Biochemist: The target is a sulfotransferase family protein from Actinomycetes: MKLDETPRILTLWSAPRCRSTAFFRMMAERGDFQLLHEPFSYLAEFGFVEVGGRKVSSEADLISAVRELSEERPLFFKDTTDERYPGLLGDDEFLRRDARHTFIVRNPVETIASYYAINPEVKLHQIGFEAQYELFARIWERTGERPVVVDADDLVNSPSETVAAYCRAVSIPFVPDALAWQEGSRSEWAPSEKWHRDASDSRGFEKKSRADRVDVEDHPVLSSYLEHHLPFYRKLYEHRLAG

The starting design is a 94-residue minibinder: MSEERQRLSAELDEVILLYQILKAASDEGDDAAIEKFDEDFQQRLKALIAAFKSSEVPGDEELERRIRKLERAYEEMVLEWPDNFELYIKLFGN

Folding the sequences together gives this model.
């Protein structure tokens, strides 16, 4: 895809727990993109996914559906690299031409702790930076151009500057109003506490705070997860957008 | 037997699609959509589990595994929500 062309398909690839939800919400507030939420991950998890009213059960059919939808309006999706996607990795046109692929990263000490808190049975590959780097490197190889990488801490600490730099890098307009929250009572989020409590009660799970998170570096299993993924994270982080 | 399994599997597919909608709404911070779809999801999942347990297919390991996977996915979504809420307030709240 040419550097100065506005993409019809824009993607954000994230290891789990890298703040991609905040990015997704910002993209939703823009109003100019159709949005898909983690279609490759849903397909891998459940064997099918519905996109644009179309139920698909293979990566090839998913890519076909994404192409069709993008003909009507520009399309953005975010997805996770807790799985590998061999159909995606083998589709040269989707990697090189059809879509502009971008990445978000976060310190693995934090992402592993966060993931373990929601799933104590998290496996090594699900931490996601190895698969994320594999995809990043494949796209770089096929296009000759480094994909855009966002640092999640930069997004949180300097949101306007980070998003503006992202928009320039992918040739879409910066929309400052997309970073503004619609006016409303903060108590409107109180239903989420009821929702959280009701869903948890049938399983006996305890609510955990950030203060209760595991020390990854001293954990016998999670420290090995960190050791494995940290080099891949560092390779991605080196290419992050300067804010 | 086969017909009841097909019915439960079809309903499971519909509840999985409802989860997809609910998860996207949760990640968008769309409280109205969360409230709209969460009660329907929970009622249909509970009814599906009850029907599975009372049916003549309770030894179906593959169907049971799919139901458990959906329960786990919903549980993870619920456990993520407080962190997402705090982040959204920090980034987008005034």
């Amino acid at each position: 895809m040419k550097l100065d062309e506005t993409p019809r398909i824009l993607t954000l690839w994230s290891a789990p727990r890298c703040r991609s939800t905040a990015f997704f919400r910002m993209m939703a507030e823009r109003g100019d993109f159709q949005l898909l939420h983690e279609p490759f991950s849903y397909l891998a998890e459940f064997g099918f996914v519905e996109v644009g009213g179309r139920k698909v059960s293979s990566e090839a059919d998913l890519i076909s559906a994404v192409r069709e939808l993008s003909e009507e309006r520009p399309l953005f999706f975010k997805d996770t690299t807790d799985e590998r996607y061999p159909g995606l990795l083998g589709d040269d046109e989707f990697l090189r031409r059809d879509a502009r692929h971008t990445f978000i990263v976060r310190n693995p000490v934090e992402t592993i702790a966060s993931y373990y808190a929601i799933n104590p049975e998290v496996k090594l590959h699900q931490i996601g930076f190895e698969a994320q780097y594999e995809l990043f490197a494949r796209i770089w190889e096929r296009t000759g151009e480094r994909p855009v990488v966002v640092d999640a801490d930069d997004l949180v600490n300097s949101p306007s500057e980070t998003v503006a730099a992202y928009c320039r890098a992918v040739s879409i307009p910066f929309v400052p109003d997309a970073l503004a929250w619609q006016e409303g009572s903060r108590s409107e989020w109180a239903p989420s506490e009821k929702w959280h409590r009701d869903a948890s009660d049938s399983r006996g799970f305890e609510k955990k705070s950030r203060a209760d998170r595991v020390d990854v570096e001293d954990h016998p299993v999670l420290s090995s997860y960190l050791e494995h993924h940290l080099p891949f994270y560092r390779k991605l982080y080196e290419h992050r957008l300067a804010g | 037997m086969s017909e009841e399994r097909q019915r439960l599997s079809a309903e499971l597919d519909e509840v999985i699609l409802l989860y997809q909608i609910l998860k996207a709404a949760s990640d968008e911070g769309d409280d109205a959509a969360i409230e709209k779809f969460d009660e329907d999801f929970q009622q249909r999942l509970k009814a599906l589990i009850a029907a599975f347990k009372s049916s003549e297919v309770p030894g179906d390991e593959e169907l049971e595994r799919r139901i458990r996977k959906l329960e786990r996915a919903y549980e993870e979504m619920v456990l993520e929500w407080p962190d997402n809420f705090e982040l959204y307030i920090k980034l987008f709240g005034n």

Where do they meet?

Structural biologist: Binder helix 1 lies against target Tyr42, Phe46 and Phe48. Helices 2 and 3 meet target Trp195, and helix 3 continues past several target arginines to Trp181. All structures and binding changes here are computed predictions, not measurements.

Biochemist: In binder helix 3, Phe85 rests on target Trp189, and Phe92 on target Arg25, Met26, Leu179 and Trp181. Does Phe85Arg/Phe92Leu enhance binding?

Structural biologist: No, predicted binding is essentially unaltered. Arg85 only grazes the target, but Leu92 stays on target Trp181 and binder Leu91 joins it, perhaps compensating.

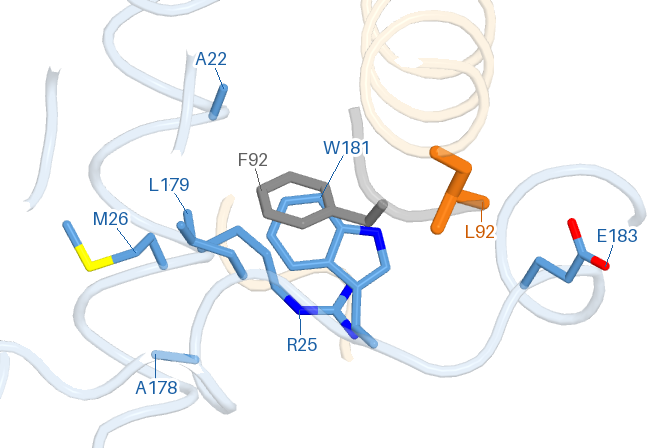
Phe92Leu near target Arg25, Met26 and Trp181, with the old side chain gray, the new orange and target residues blue. Each close-up shows one of several predicted models, with close polar atoms joined by dashes; the description keeps to bonds found in a majority of the models.

Biochemist: Gln20, in helix 1, touches target Tyr42 and hydrogen-bonds to Glu50's backbone; Val78, in helix 3, contacts target Trp195, His196 and Ala199. Characterise the effect of Gln20Glu/Val78Asn.

Structural biologist: Very unfavourable: predicted binding suffers badly, with no reliable pose. Glutamate may repel target Glu50, and asparagine may suit Val78's largely nonpolar surroundings poorly.

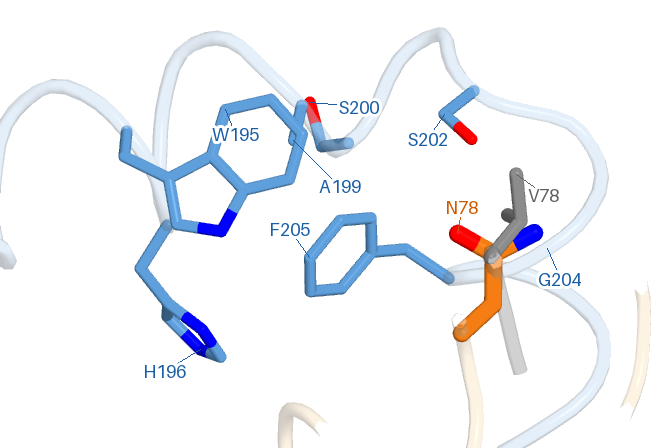
Val78Asn near target Trp195, His196 and Ala199.

Biochemist: Met77 also leans on target Trp195. Will Gln20His/Met77Asn let the binder engage more strongly?

Structural biologist: No, far less strongly in the model, which cannot place it confidently. Polar asparagine may be a poor partner for tryptophan, though histidine could also be responsible.

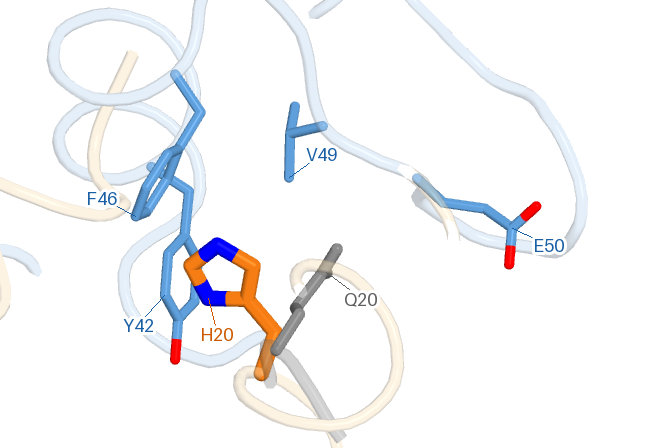
Gln20His, laid onto the earlier pose, near target Tyr42, Phe46 and Glu50.

Biochemist: In helix 3, Glu71 pairs with target Arg203, Glu75 touches target Phe205, and Trp81 contacts target Trp189, Ser192 and Trp195. Does Glu71Met/Glu75Arg/Trp81His/Phe92Tyr reduce the hold?

Structural biologist: Yes, the predicted hold is reduced, and the binder shifts. Met71 and Tyr92 lack steady partners, while Arg75 and His81 merely brush the target. Losing both a salt bridge and aromatic packing may explain it.

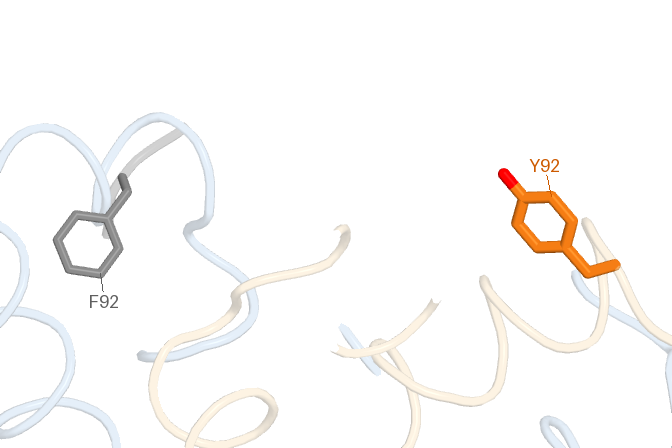
Phe92Tyr, with the old binder laid onto the new pose and no target residue close enough to draw.

Biochemist: Asp83, in helix 3, forms salt bridges with target Arg210 and Arg213. Does Asp83Gln/Phe92Leu enhance binding?

Structural biologist: No, it sharply reduces predicted binding. Gln83 only hydrogen-bonds to target Arg17, and Leu92 loses steady contact. Since Phe92Leu is tolerated in another pairing, I suspect the missing negative charge.

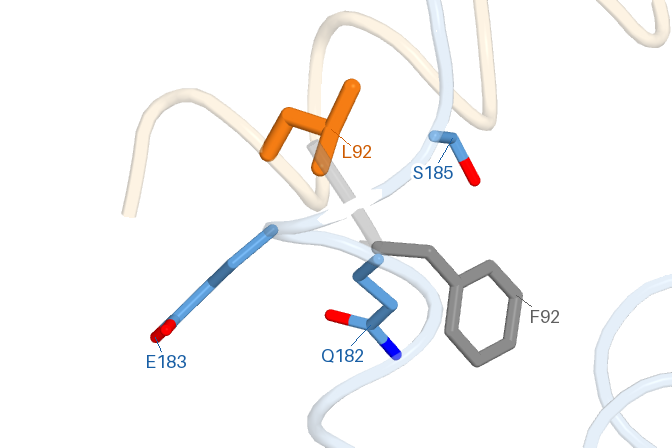
Phe92Leu near target Gln182, Glu183 and Ser185, with the old binder laid onto the new pose.

Biochemist: Along helix 3, Leu70 touches target Phe46, Glu76 hydrogen-bonds to target Asn119, and Glu80 and Glu86 pair with target Arg17 and Arg210 respectively. How does Leu70Tyr/Glu76Asp/Glu80Tyr/Glu86Ile fare?

Structural biologist: Very unfavourably: predicted binding falls steeply, and no dependable pose emerges. Removing acids that face arginines is a plausible cause, although no mutation is isolated.

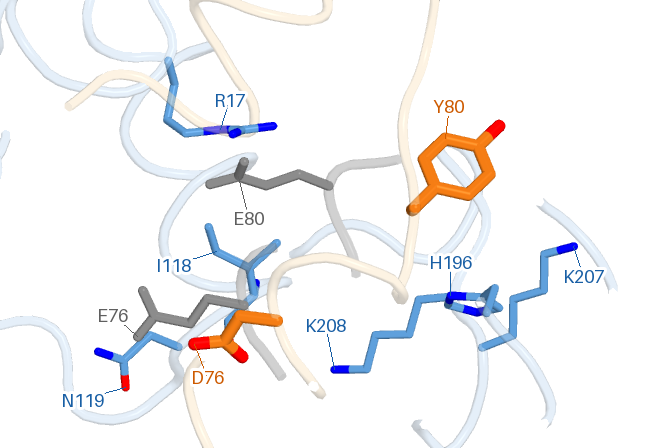
Glu80Tyr and Glu76Asp, laid onto the earlier pose, near target Arg17, Ile118 and Asn119.

Biochemist: Asp31, in helix 2, sits against target Trp189. Will Gln20Arg/Asp31Gly make engagement stronger?

Structural biologist: No, it is predicted to be about as strong. Arg20 lies along target Tyr42 and Val49 and hydrogen-bonds to the backbones of His37 and Glu50, while Gly31 hardly reaches the target. Those gains may offset losses elsewhere, including binder Glu71's salt bridge.

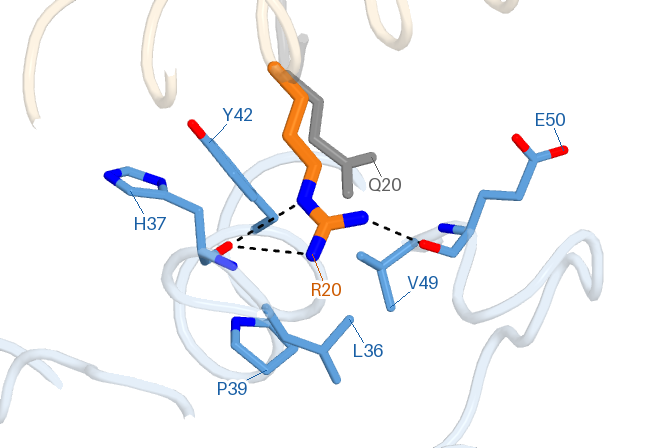
Gln20Arg near target His37, Tyr42, Val49 and Glu50.

Biochemist: Ile34, in helix 2, rests on target Trp195. Does Ile34Val/Leu70Phe/Glu80Arg/Phe92Leu loosen the hold?

Structural biologist: Yes, the predicted hold is far weaker, without a credible pose. Arg80 would put positive charge beside target Arg17, and the other mutations could disturb packing.

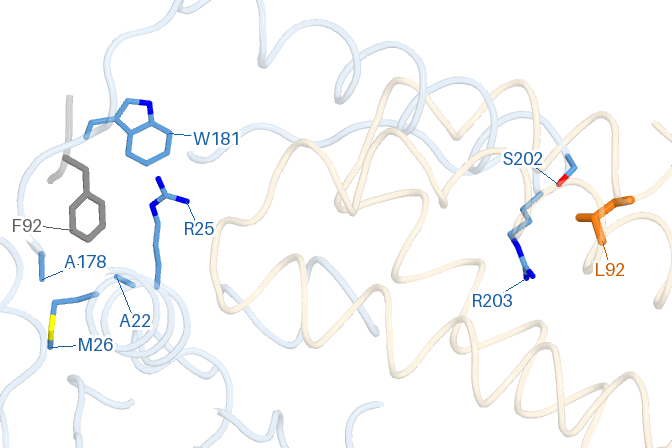
Phe92Leu, laid onto the earlier pose, near target Arg25, Met26 and Trp181.

Biochemist: In helix 3, Lys69 contacts target Glu45 and Phe46, while Tyr88 hydrogen-bonds to target Thr21 and touches Ala22, Arg25, Trp181 and Trp189. Does Lys69Thr/Met77Ala/Asp83Glu/Tyr88Leu enhance binding?

Structural biologist: Yes, it enhances predicted binding, and this candidate becomes the best design so far. Glu83 forms salt bridges with target Arg17, Arg19, Arg106 and Arg213 and hydrogen-bonds to Ser114. Thr69 stays on target Glu45 and Phe46, Leu88 on target Thr21 and Arg25, and Ala77 on target Trp195, joined by binder Leu22. Glutamate's longer reach into the arginine cluster is an appealing explanation, but the mutations arrive together.

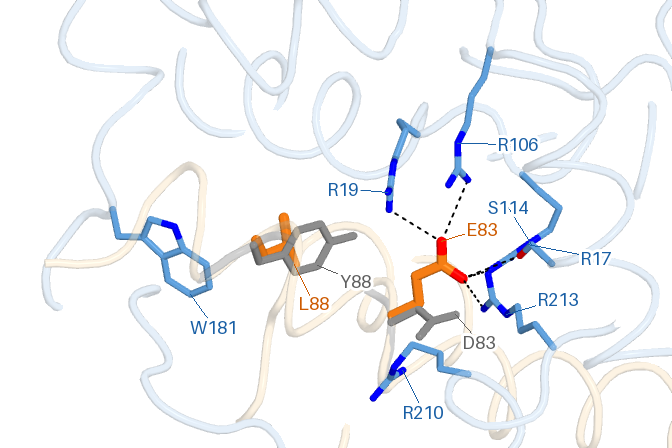
Tyr88Leu and Asp83Glu, with target Arg17, Arg19, Arg106, Trp181 and Arg213.

Biochemist: In that design, helix 1's Leu22 touches target Trp195, and Glu86 only grazes target Arg210. What is the effect of Leu22Glu/Glu86Lys?

Structural biologist: Unfavourable: predicted binding suffers. Neither new residue makes steady contact, and binder Glu83 loses target Arg106 and Ser114. An acid probably suits the tryptophan poorly, and lysine may be repelled by the arginines.

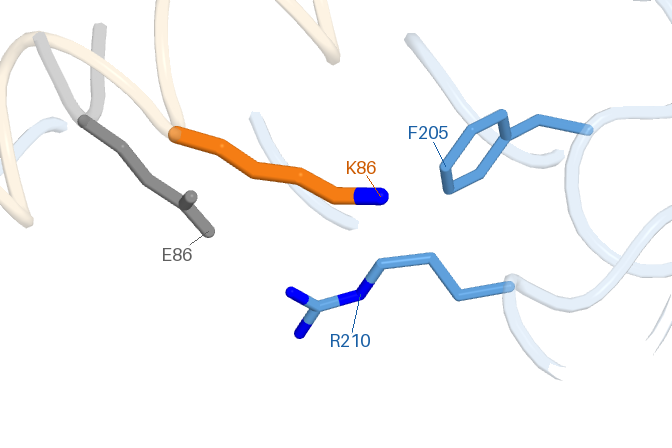
Glu86Lys near target Phe205 and Arg210.

Biochemist: Gln20 now just rests on target Tyr42, and Ala32, in helix 2, has no steady partner. Will Gln20Met/Ala32Pro let the binder engage more strongly?

Structural biologist: Yes, more strongly by prediction, so both carry forward into the best design so far. Met20 nestles among target Tyr42, Phe46 and Val49, plausibly because a flexible, nonpolar chain fits that patch. Pro32 makes no steady contact, though it could act through the binder's shape.

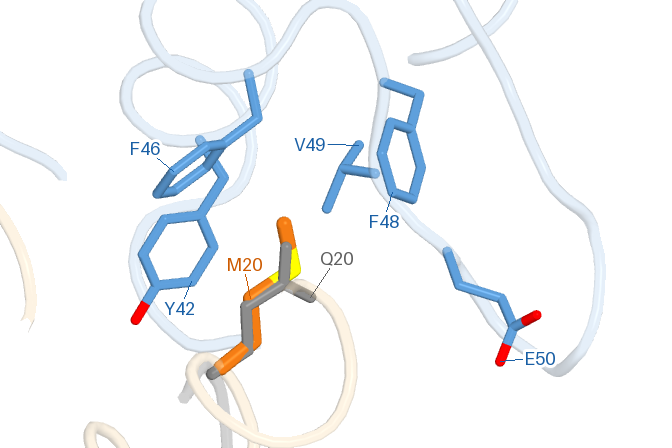
Gln20Met near target Tyr42, Phe46 and Val49.

Biochemist: In helix 1, Asp13 and Leu17 touch target Phe48, with Asp13 also pairing with target Lys55. In helix 3, Tyr74 and Glu75 skim target Trp195 and Ser202 respectively. Does Asp13Glu/Leu17Met/Tyr74Arg/Glu75Ala reduce the hold?

Structural biologist: Yes, the modelled hold drops greatly and the pose shifts. Met17 ends up on target Pro191, and the other new residues lack steady contacts. Helix 1 may need its original fit around target Phe48, but the contacts identify no single cause.

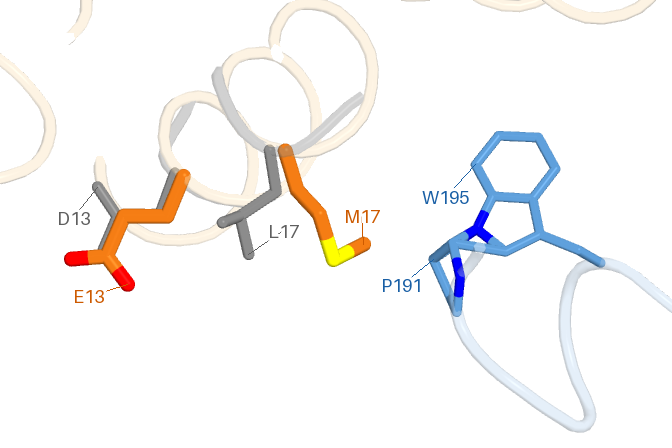
Leu17Met and Asp13Glu, with target Pro191 and Trp195 and the old binder laid onto the new pose.

Biochemist: Gln42, in helix 2, hydrogen-bonds to target Lys194. Does Met20Leu/Ile34Glu/Gln42Arg/Glu75Tyr enhance binding?

Structural biologist: No, predicted binding is far poorer, with no trustworthy pose. Glu34 would replace nonpolar packing on target Trp195 with a charge, and Arg42 could repel the lysine. Leu20 cannot be judged separately.

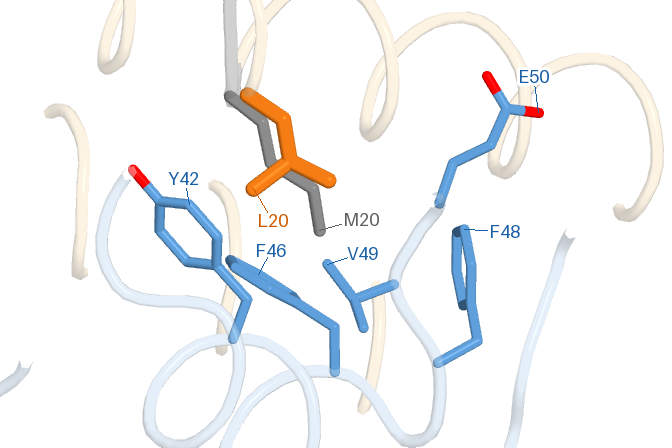
Met20Leu, laid onto the earlier pose, near target Tyr42, Phe46 and Val49.

Biochemist: Glu28, in helix 1, contacts target Phe24 and Arg25, and Gly93, in the tail, brushes target Trp181 and Trp189. Characterise Glu28Leu/Glu83Tyr/Phe92Thr/Gly93Asn.

Structural biologist: Strongly unfavourable: predicted binding suffers heavily, and placement is uncertain. Tyrosine cannot supply Glu83's salt bridges, and threonine probably fills little of Phe92's pocket.

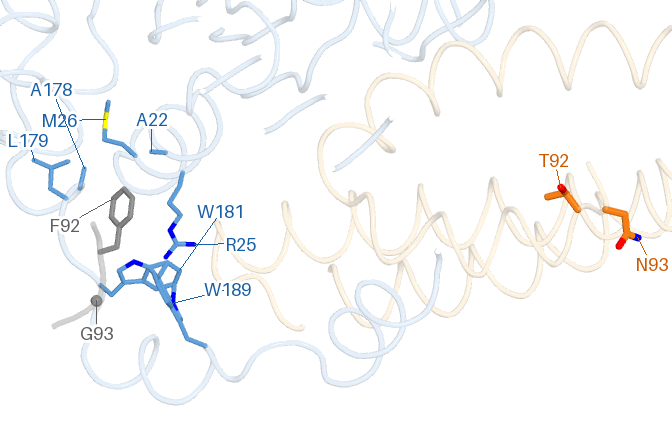
Phe92Thr and Gly93Asn, laid onto the earlier pose, near target Met26, Trp181 and Trp189.

Biochemist: Asn84, in helix 3, hydrogen-bonds to target Arg17 and touches Thr21. Will Ile34Arg/Asn84Asp strengthen engagement?

Structural biologist: No, it is predicted to be much weaker, with no convincing pose. An acid near an arginine looks reasonable, so I suspect losing Ile34's compact fit on target Trp195, though I cannot exclude Asp84.

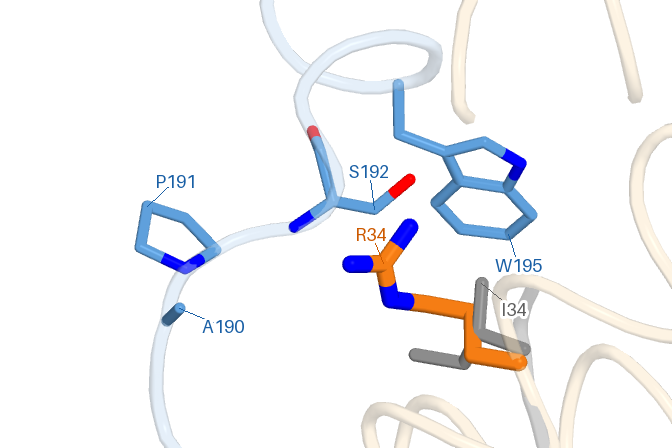
Ile34Arg, laid onto the earlier pose, near target Pro191, Ser192 and Trp195.

Biochemist: Arg72, in helix 3, hydrogen-bonds to target Asn119, and Val78 now touches target Trp195, Asp198 and Ala199. Does Arg72Tyr/Val78Leu reduce the hold?

Structural biologist: No, the predicted hold is about the same, and neither mutation is kept. Tyr72 grazes target Arg203, and Leu78 rests on target His196. A new salt bridge from binder Glu75 to target Arg203 may balance the lost contacts.

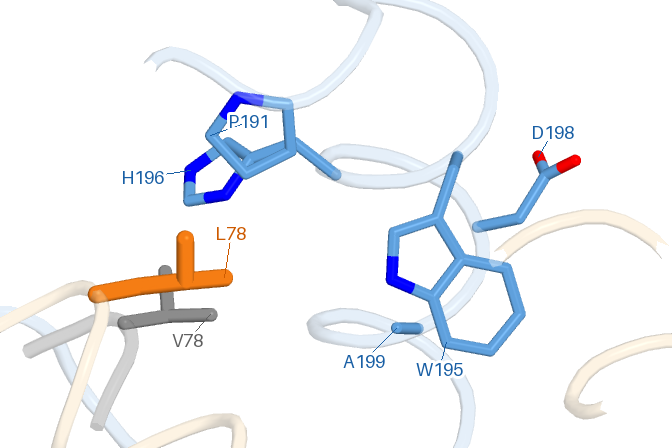
Val78Leu near target Trp195, His196 and Ala199.

Biochemist: Which design is best overall?

Structural biologist: The one carrying Gln20Met/Ala32Pro/Lys69Thr/Met77Ala/Asp83Glu/Tyr88Leu, with a confidently modelled interface and better predicted binding than the start: MSEERQRLSAELDEVILLYMILKAASDEGDDPAIEKFDEDFQQRLKALIAAFKSSEVPGDEELERRIRTLERAYEEAVLEWPENFELLIKLFGN

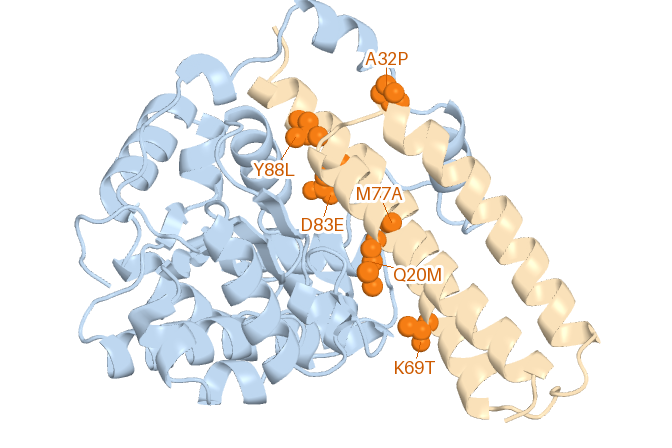
The whole final complex, target pale blue and binder pale orange, with side chains that differ from the start as orange spheres.

Biochemist: What does this target want from a binder?

Structural biologist: With the caveat that every mutation comes in a combination, the predictions favour acids facing the target's arginines: binder Glu83 reaching Arg17, Arg106 and Arg213, supported by binder Glu80 and Glu86. They favour nonpolar side chains around target Trp195, namely binder Leu22, Ile34, Ala77, Val78 and Trp81.

On the target's Tyr42, Phe46 and Phe48 patch, they favour binder Met20, with Ile16, Leu17 and Leu70 packing nearby and Asp13 pairing with target Lys55. Binder Phe92 fills the pocket by target Trp181, although leucine is tolerated there in one pairing.

Candidates that neutralise or reverse the acids at binder positions 80, 83 and 86, or put polar or charged side chains at 22, 34, 77 and 78, are all predicted to bind worse, so those are the changes to avoid.